Target, a primase C-terminal 2 domain-containing protein from Siphonobacter: MKKLLDYAEDIRQNHPQIWKKGGNTQGNDSYDTLKEIVNRGHFEEKDRAFVQTWNAWKARHQNHTNIAGMVASLKWLAVPEVGLRKMKKVITEEVKKEK

Starting antibody Fv, with heavy (HC) and light (LC) chains each numbered sequentially: VH: QVQLQQSGPRLVRPSQTLSLTCAISGDSITKGDNEWNWIRQSPSRGLEWLGYTFSASPEINDYAVSVKSRITVNPDTSRNQFTLQLNSVTPEDTALYYCARFSPFSRSEYWGQGTLVTVSS VL: QSALTQPASVSGSPGQSITISCTGTSSDIGRYGLVSWYQQHPDKAPKVLLYYNYKRASGVSSRFSGSKSGNTASLTISGLQAEDQADYHCSSFAGGGAFVFGGGTKLTVL

Folding the sequences together gives this model.
């Protein structure tokens, strides 16, 4: 999760218009919560409700293939069924369009 | 307060396309935070989930295997609504159709009023 | 047929407890453990009662409780009341983002 968080933080900081393409309220809240958990290094009892929500979201959102779905998945630190390489490829192609 | 208002025909002929619309008020389909679903209910099959669009793009869809070859769910961001298209209908597609918004954090569900669609000659 | 199996009907008297079962497979309930329960009165849309097997939705009475064991989830209604007479549905995630329902159970309050 730490490597995926580092990638997500790079996109959030350096490509904010791409970051806005997926989940702008709940996705951002999930991302902030996941950052705290990853930086803390472990789950606590206070995280139980969030972990249930996170697992439900991951179970529902496995089939994303476009930029909006990939950014939403990135905010939830979730890898779609097509895999991490494809996720990064789709996002990188969108980054190239900014130039 | 979120409200979902359904519209569309009550009678569709076999082999035609069933098209339904769900208009959203009190929320925005463009936020990309919510799952916009179609669900149907019949006496023989009970409740059936048909598919959803995840609110950021029409290309973020997932569909039930039983209808996957015939279904499309599309957001319409300009009208703040989403649609169901079910192609090549048969009498077995006769059902009460619901649209619904599912939200992960609040664990809230908002359902439309339902539209009874009959597929008959 | 429904992907999840529920009894077609159950009945109970006011004040009693009843339990409705929902049986799936190791590919849905057994794998994900994310069961929801819905109440549906005549001519109304379903209303979520429980999610995540046992968590009550906002405003739902503590008389409704849920559990899961293996591939089977259960809804228990204690202190049965006349207004509990309705149809009850379970649902589960089923791989690849799919969402499936049980066939429904008609509860009669005698």
């Amino acid at each position: 999760m730490k490597k995926l968080l580092d990638y997500a933080e790079d996109i959030r900081q350096n490509h904010p218009q791409i970051w806005k393409k997926g989940g702008n309220t709940q996705g951002n809240d999930s991302y902030d919560t996941l950052k705290e958990i990853v930086n803390r290094g472990h789950f606590e009892e206070k995280d139980r409700a969030f972990v249930q929500t996170w697992n439900a979201w991951k179970a529902r959102h496995q089939n994303h293939t476009n930029i909006a779905g990939m950014v939403a998945s990135l905010k939830w630190l979730a890898v779609p069924e097509v895999g991490l390489r494809k996720m990064k490829k789709v996002i990188t192609e969108e980054v190239k369009k900014e130039k | 307060q979120v409200q979902l208002q359904q519209s569309g025909p009550r009678l569709v002929r076999p082999s035609q396309t069933l098209s339904l619309t769900c208009a959203i008020s009190g929320d925005s389909i463009t936020k990309g935070d919510n799952e916009w679903n179609w669900i149907r209910q019949s006496p023989s099959r009970g409740l059936e989930w048909l598919g959803y669009t995840f609110s950021a793009s029409p290309e973020i869809n997932d569909y039930a295997v039983s209808v996957k070859s015939r279904i499309t769910v599309n957001p319409d961001t300009s009208r703040n609504q989403f649609t169901l298209q079910l192609n090549s209908v048969t009498p077995e597609d006769t059902a009460l159709y619901y649209c619904a918004r599912f939200s992960p954090f609040s664990r809230s569900e908002y359902w439309g009023q339902g539209t009874l669609v009959t597929v008959s000659s | 047929q429904s992907a999840l199996t529920q009894p077609a009907s159950v009945s109970g008297s006011p004040g009693q407890s009843i339990t409705i079962s929902c049986t799936g497979t190791s590919s849905d309930i057994g794998r994900y453990g994310l069961v929801s329960w819905y109440q549906q009165h005549p001519d109304k849309a379903p209303k979520v009662l429980l999610y995540y097997n046992y968590k009550r939705a906002s405003g739902v009475s503590s008389r409704f409780s849920g559990s899961k064991s293996g591939n089977t989830a259960s809804l228990t209604i204690s202190g049965l009341q006349a207004e509990d007479q309705a149809d009850y549905h379970c649902s589960s995630f089923a791989g690849g983002g799919a969402f499936v329902f049980g066939g429904g159970t008609k509860l009669t309050v005698l």

All structures and changes in binding described here were predicted, not measured.

With HC Y52S in place, the first candidate was predicted to bind worse than the start. The tyrosine, in CDR-H2, had rested against target R60, and serine was probably too short to replace that contact. The variant could not be placed reliably on the target, and the start remained the working design.

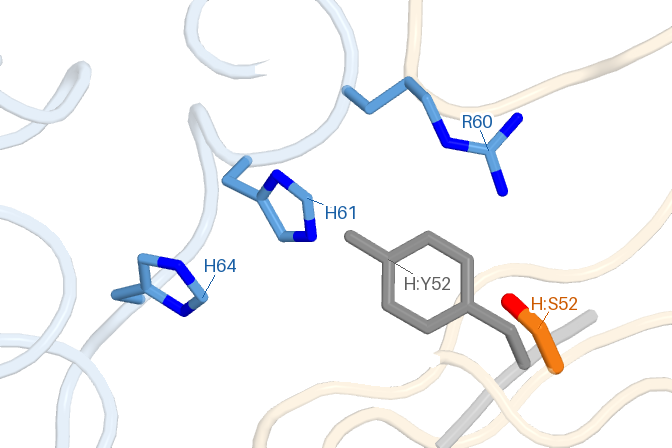
HC Y52S beside target R60, H61 and H64, with the old side chain gray, the new one orange and target residues blue. Only one of the repeated predictions is pictured each time, with dashes for its possible hydrogen bonds; the text follows the consensus of the predictions, so the two can differ.

Predicted affinity rose sharply following LC F99L. Both side chains only grazed target R60 from CDR-L3, so direct contact did not explain the gain. Elsewhere, hydrogen bonds formed from HC R107 to target T53 and from the LC G97 backbone to target R60, and LC L34 met target N55, while HC D33 lost its bonds to target T25. The effect may have come through the seating of the loops. This candidate became the working design.

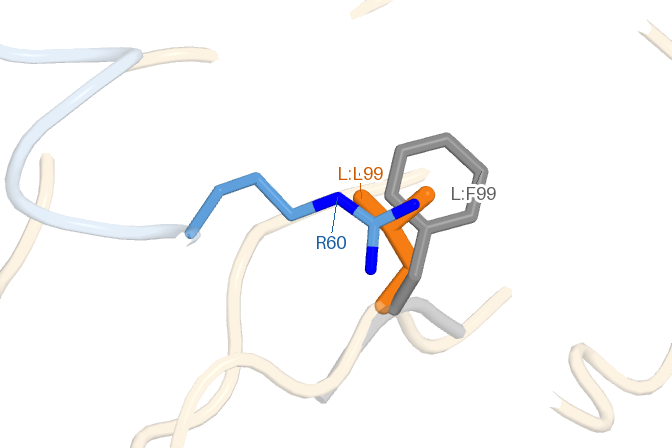
LC F99L beside target R60.

In the computational screen, HC Y52N/LC F93L weakened predicted binding greatly and was dropped. In the working design, HC Y52 lay against target R60 and H61, hydrogen-bonding to H61 and the R60 backbone, while LC F93 in CDR-L3 covered target A56, A59 and R60. No dependable model of the complex emerged. Removing two rings around the same arginine was a likely cause, though their shares could not be separated.

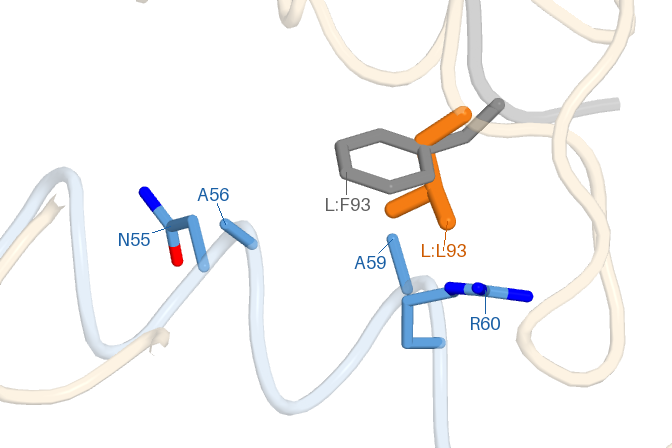
LC F93L, laid onto the earlier design's pose, with target N55, A56, A59 and R60.

Carrying HC S103T, the binder was expected to bind about as well as the working design. The CDR-H3 serine had hydrogen-bonded to target Q26, which threonine only brushed, and the bond from HC R107 to target T53 also disappeared. Neither bond seemed essential. Serine was kept.

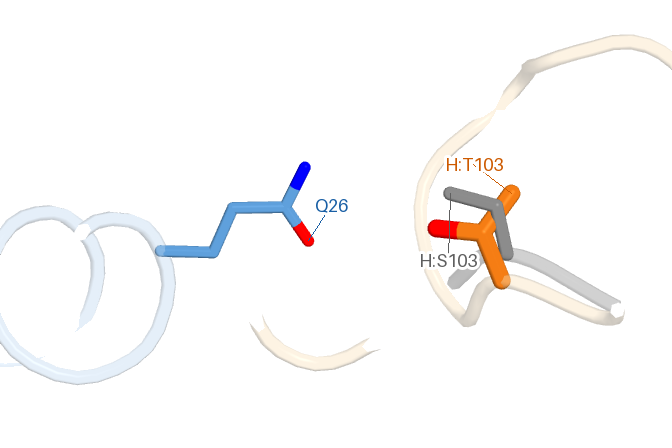
HC S103T beside target Q26.

Computed affinity fell steeply after HC Y52I/LC G96E. Isoleucine lacked the ring and hydroxyl with which HC Y52 had engaged target R60 and H61. Glutamate added bulk and charge in CDR-L3, where the glycine backbone had hydrogen-bonded to target Q62 and N63. Either mutation could have disturbed the fit, but the binding geometry was too uncertain to tell, and neither was retained.

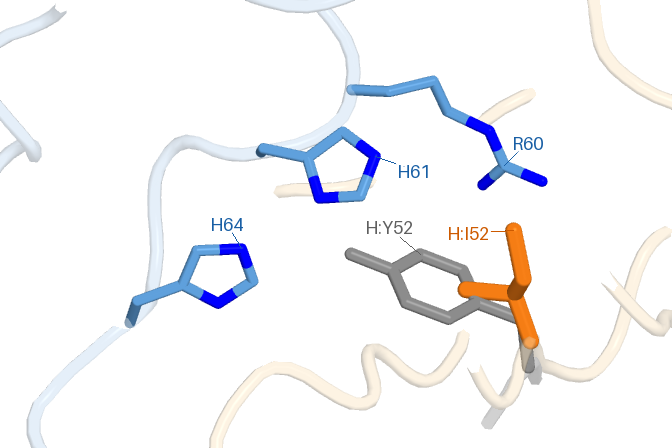
HC Y52I, superimposed on the earlier design's pose, with target R60, H61 and H64.

LC L34F/Y52N was predicted to weaken binding severely. LC L34 in CDR-L1 had sat against target N55 and A56, and LC Y52 in CDR-L2 against Q52, T53 and A56 of the same target helix. Enlarging one side chain while shrinking the other may have spoiled the match to that helix, although the new contacts could not be established. The pair was set aside.

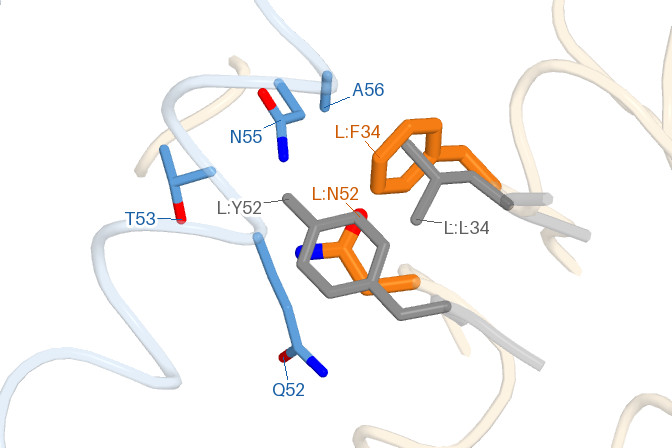
LC L34F/Y52N with target Q52, T53, N55 and A56.

With LC G96D alone, modelled binding was far worse, and the working design stood. The glycine had made backbone hydrogen bonds to target Q62 and N63, whereas the variant found no convincing placement. As the earlier glutamate candidate had also allowed, the loop might need glycine's small size and backbone freedom, or might not tolerate a negative charge here.

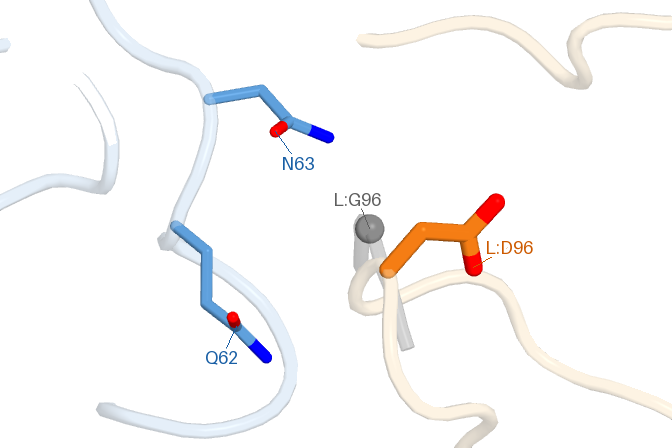
LC G96D beside target Q62 and N63.

Predicted affinity dropped heavily following HC S57I, which was discarded. This CDR-H2 serine had made only glancing contact with target K21 and A68, and the variant gave no trustworthy complex. The contacts did not explain so large a loss, though a branched, nonpolar side chain might have crowded or reshaped the loop.

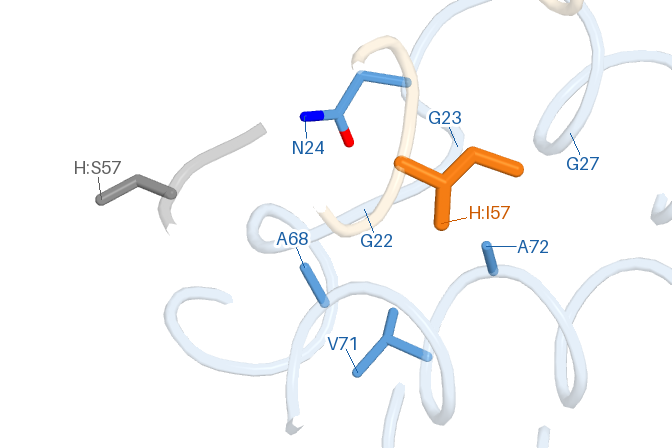
HC S57I, laid onto the earlier design's pose, near target G22, G23, N24, G27, A68, V71 and A72.

The screen predicted stronger binding for HC F54Y. Either ring leaned on target H61 from CDR-H2, so the mutation preserved that packing while adding a hydroxyl. Hydrogen bonds were lost between HC R107 and target T53, LC Y54 and target Q52, and the LC G96 backbone and target Q62. These changes left the improvement unexplained. HC Y54 joined LC L99 in the working design.

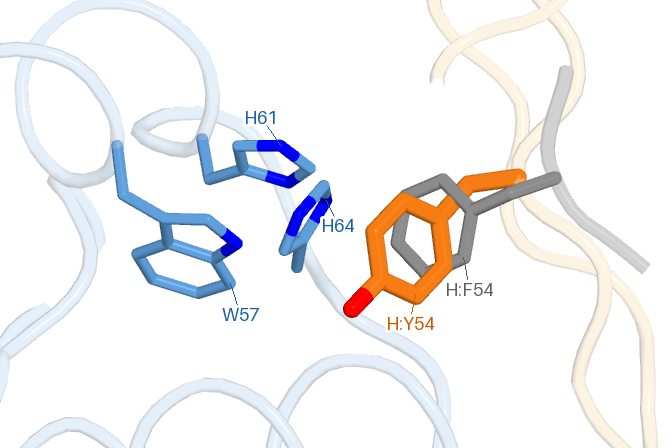
HC F54Y with target W57, H61 and H64.

With HC P104Q/LC A98W in place, the binder was expected to bind much less well. In CDR-H3, glutamine kept the proline's contact with target W57 and also reached A56. In CDR-L3, tryptophan skimmed target N63 where alanine had skimmed R60. HC E35 gained packing with target H61 and LC Y54 regained its bond to target Q52, but HC F105 left target T53 and LC G97 lost its bond to target R60. Lost proline rigidity or tryptophan's bulk may have outweighed the gains. Neither mutation was kept.

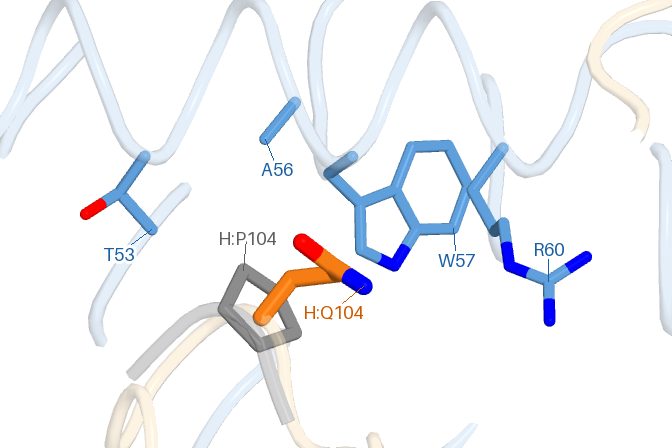
HC P104Q with target T53, A56, W57 and R60.

Computed affinity increased after HC F105R. The CDR-H3 phenylalanine had lain against target T53 and W76, whereas arginine ran alongside target D29 and F50 and hydrogen-bonded to S30. A long, positive side chain plausibly suited this partly acidic patch. LC Y52 also gained hydrogen bonds to target T53 and HC E35 settled against target H61, while LC K55 lost a bond to target Q52. The mutation was carried forward.

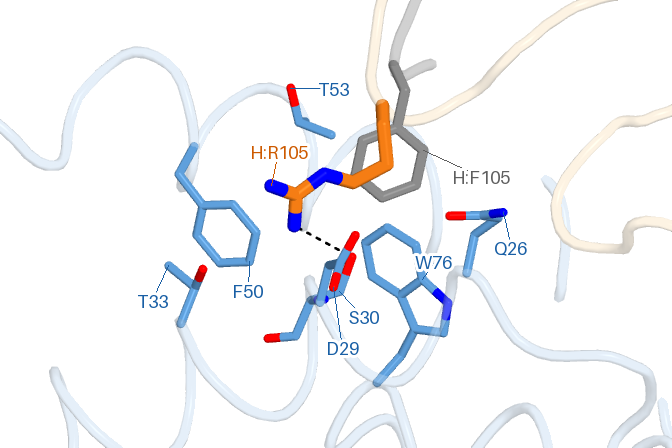
HC F105R among target Q26, D29, S30, T33, F50, T53 and W76.

HC D33T/LC A98D was predicted to weaken binding and was not adopted. HC D33 in CDR-H1 had hydrogen-bonded to the backbone of target Q26 and G27, near the start of a helix, where a carboxylate is often well suited. Threonine made only faint contact in that region. LC D98 lost alanine's light touch on target R60, and the bonds from LC Y52 to the target T53 backbone and from LC G97 to target R60 vanished. Losing HC D33 was a plausible cause, but was not tested alone.

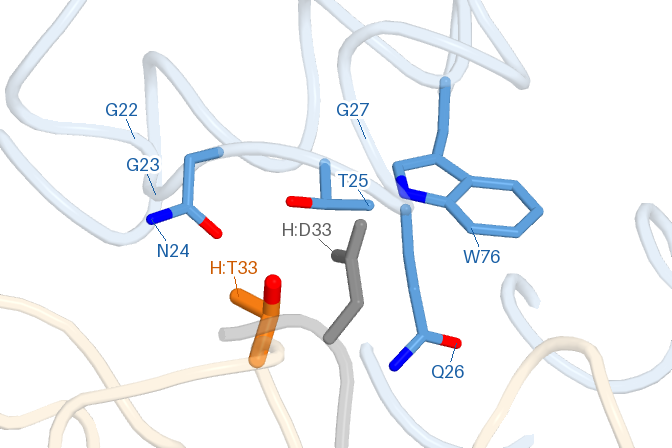
HC D33T beside target G22 through G27 and W76.

Bearing LC A98E/L99Y, the binder was predicted to bind better. Glutamate made no lasting target contact, and tyrosine, like both old residues, only grazed target R60. Farther away, HC D33 gained contact with target G23 and a bond to the N24 backbone, and HC S103 bonded to target Q26. HC R105 left target F50, and LC G97 lost its bond to target R60. The benefit appeared indirect and could not be assigned to either mutation. Both entered the working design.

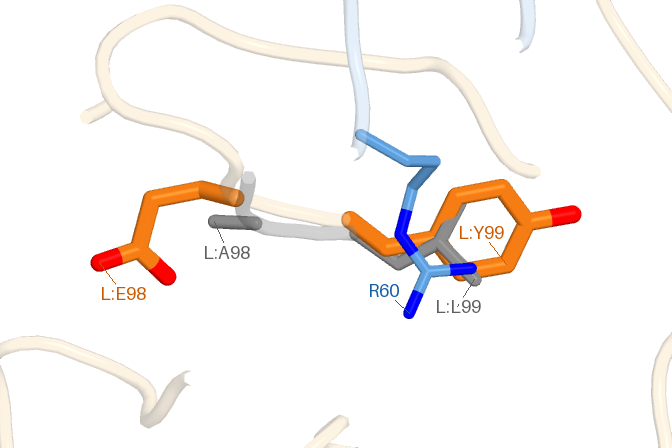
LC A98E/L99Y beside target R60.

Modelled affinity decreased following LC Y54K/Y99L. LC Y54 in CDR-L2 had rested on target R48, while lysine held no steady contact, perhaps because the like charges repelled. LC position 99 stayed at the fringe of target R60. HC D33 lost its contact with target G23 and its bonds to the N24 and T25 backbone, although the HC T30 backbone gained a bond to target N24. Either mutation could have contributed, and the working design was unchanged.

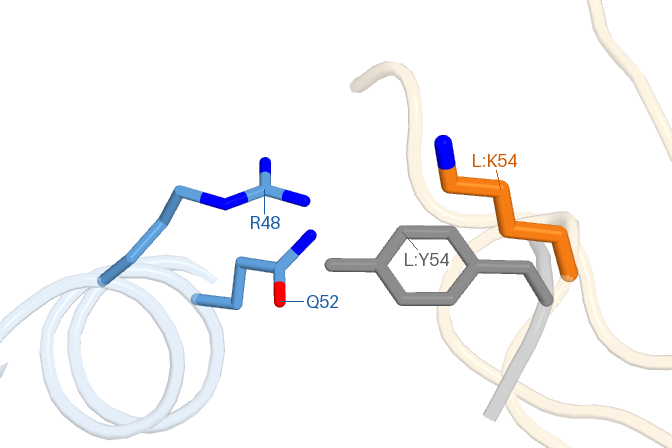
LC Y54K with target R48 and Q52.

In the screen, HC Y52M was predicted to weaken binding greatly and was rejected. Methionine could not reproduce the tyrosine's flat ring or its hydrogen bonding with target R60 and H61, and no reliable bound arrangement was found. Hydrophobic bulk alone seemed insufficient.

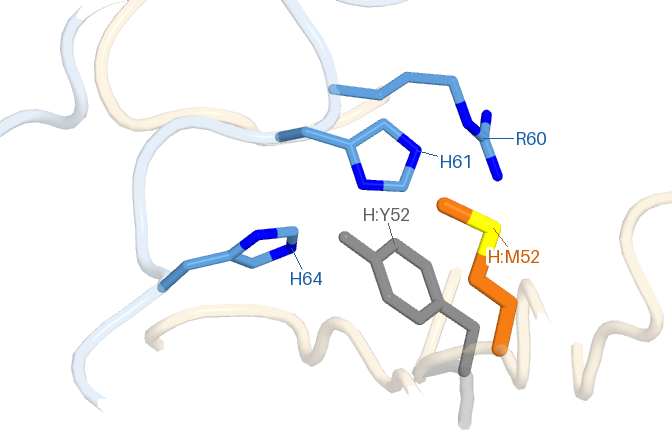
HC Y52M beside target R60, H61 and H64.

The best design overall carried HC F54Y/F105R and LC A98E/F99Y, and was predicted to bind far better than the start: VH: QVQLQQSGPRLVRPSQTLSLTCAISGDSITKGDNEWNWIRQSPSRGLEWLGYTYSASPEINDYAVSVKSRITVNPDTSRNQFTLQLNSVTPEDTALYYCARFSPRSRSEYWGQGTLVTVSS VL: QSALTQPASVSGSPGQSITISCTGTSSDIGRYGLVSWYQQHPDKAPKVLLYYNYKRASGVSSRFSGSKSGNTASLTISGLQAEDQADYHCSSFAGGGEYVFGGGTKLTVL

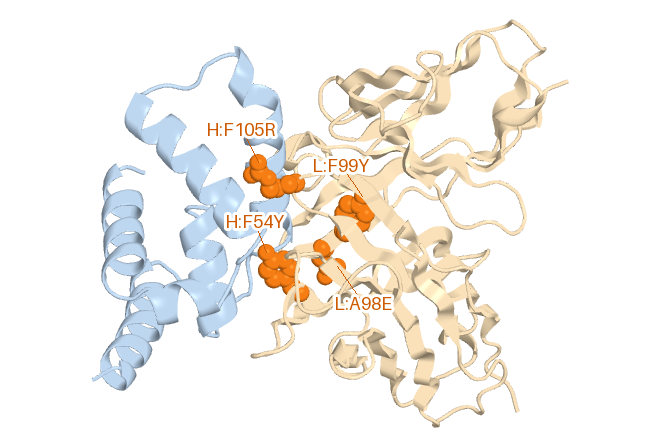
The whole final complex, with the target pale blue, the binder pale orange and side chains that differ from the start as orange spheres.

The final interface was modelled with confidence. Around target R60 and H61, the predictions favored aromatic packing combined with polar bonds, most clearly from tyrosine at HC 52. Tyrosine was also preferred at HC 54, where it hydrogen-bonded to target W57 in the final model. HC E35, never varied, formed a salt bridge with target R60. Near target Q26 to S30, the favored design used aspartate at HC 33 to bind backbone groups and arginine at HC 105 to meet D29 and S30. LC L34, Y52, Y54 and F93, with HC P104, lined the target helix from R48 to R60, though each was tested only in a pair. LC E98 and Y99 were favored together despite little direct contact.

The predictions argued against replacing HC Y52, putting isoleucine at HC 57 or placing an acidic residue at LC 96. Even positions with little target contact, such as HC 57 and LC 99, could shift predicted binding greatly.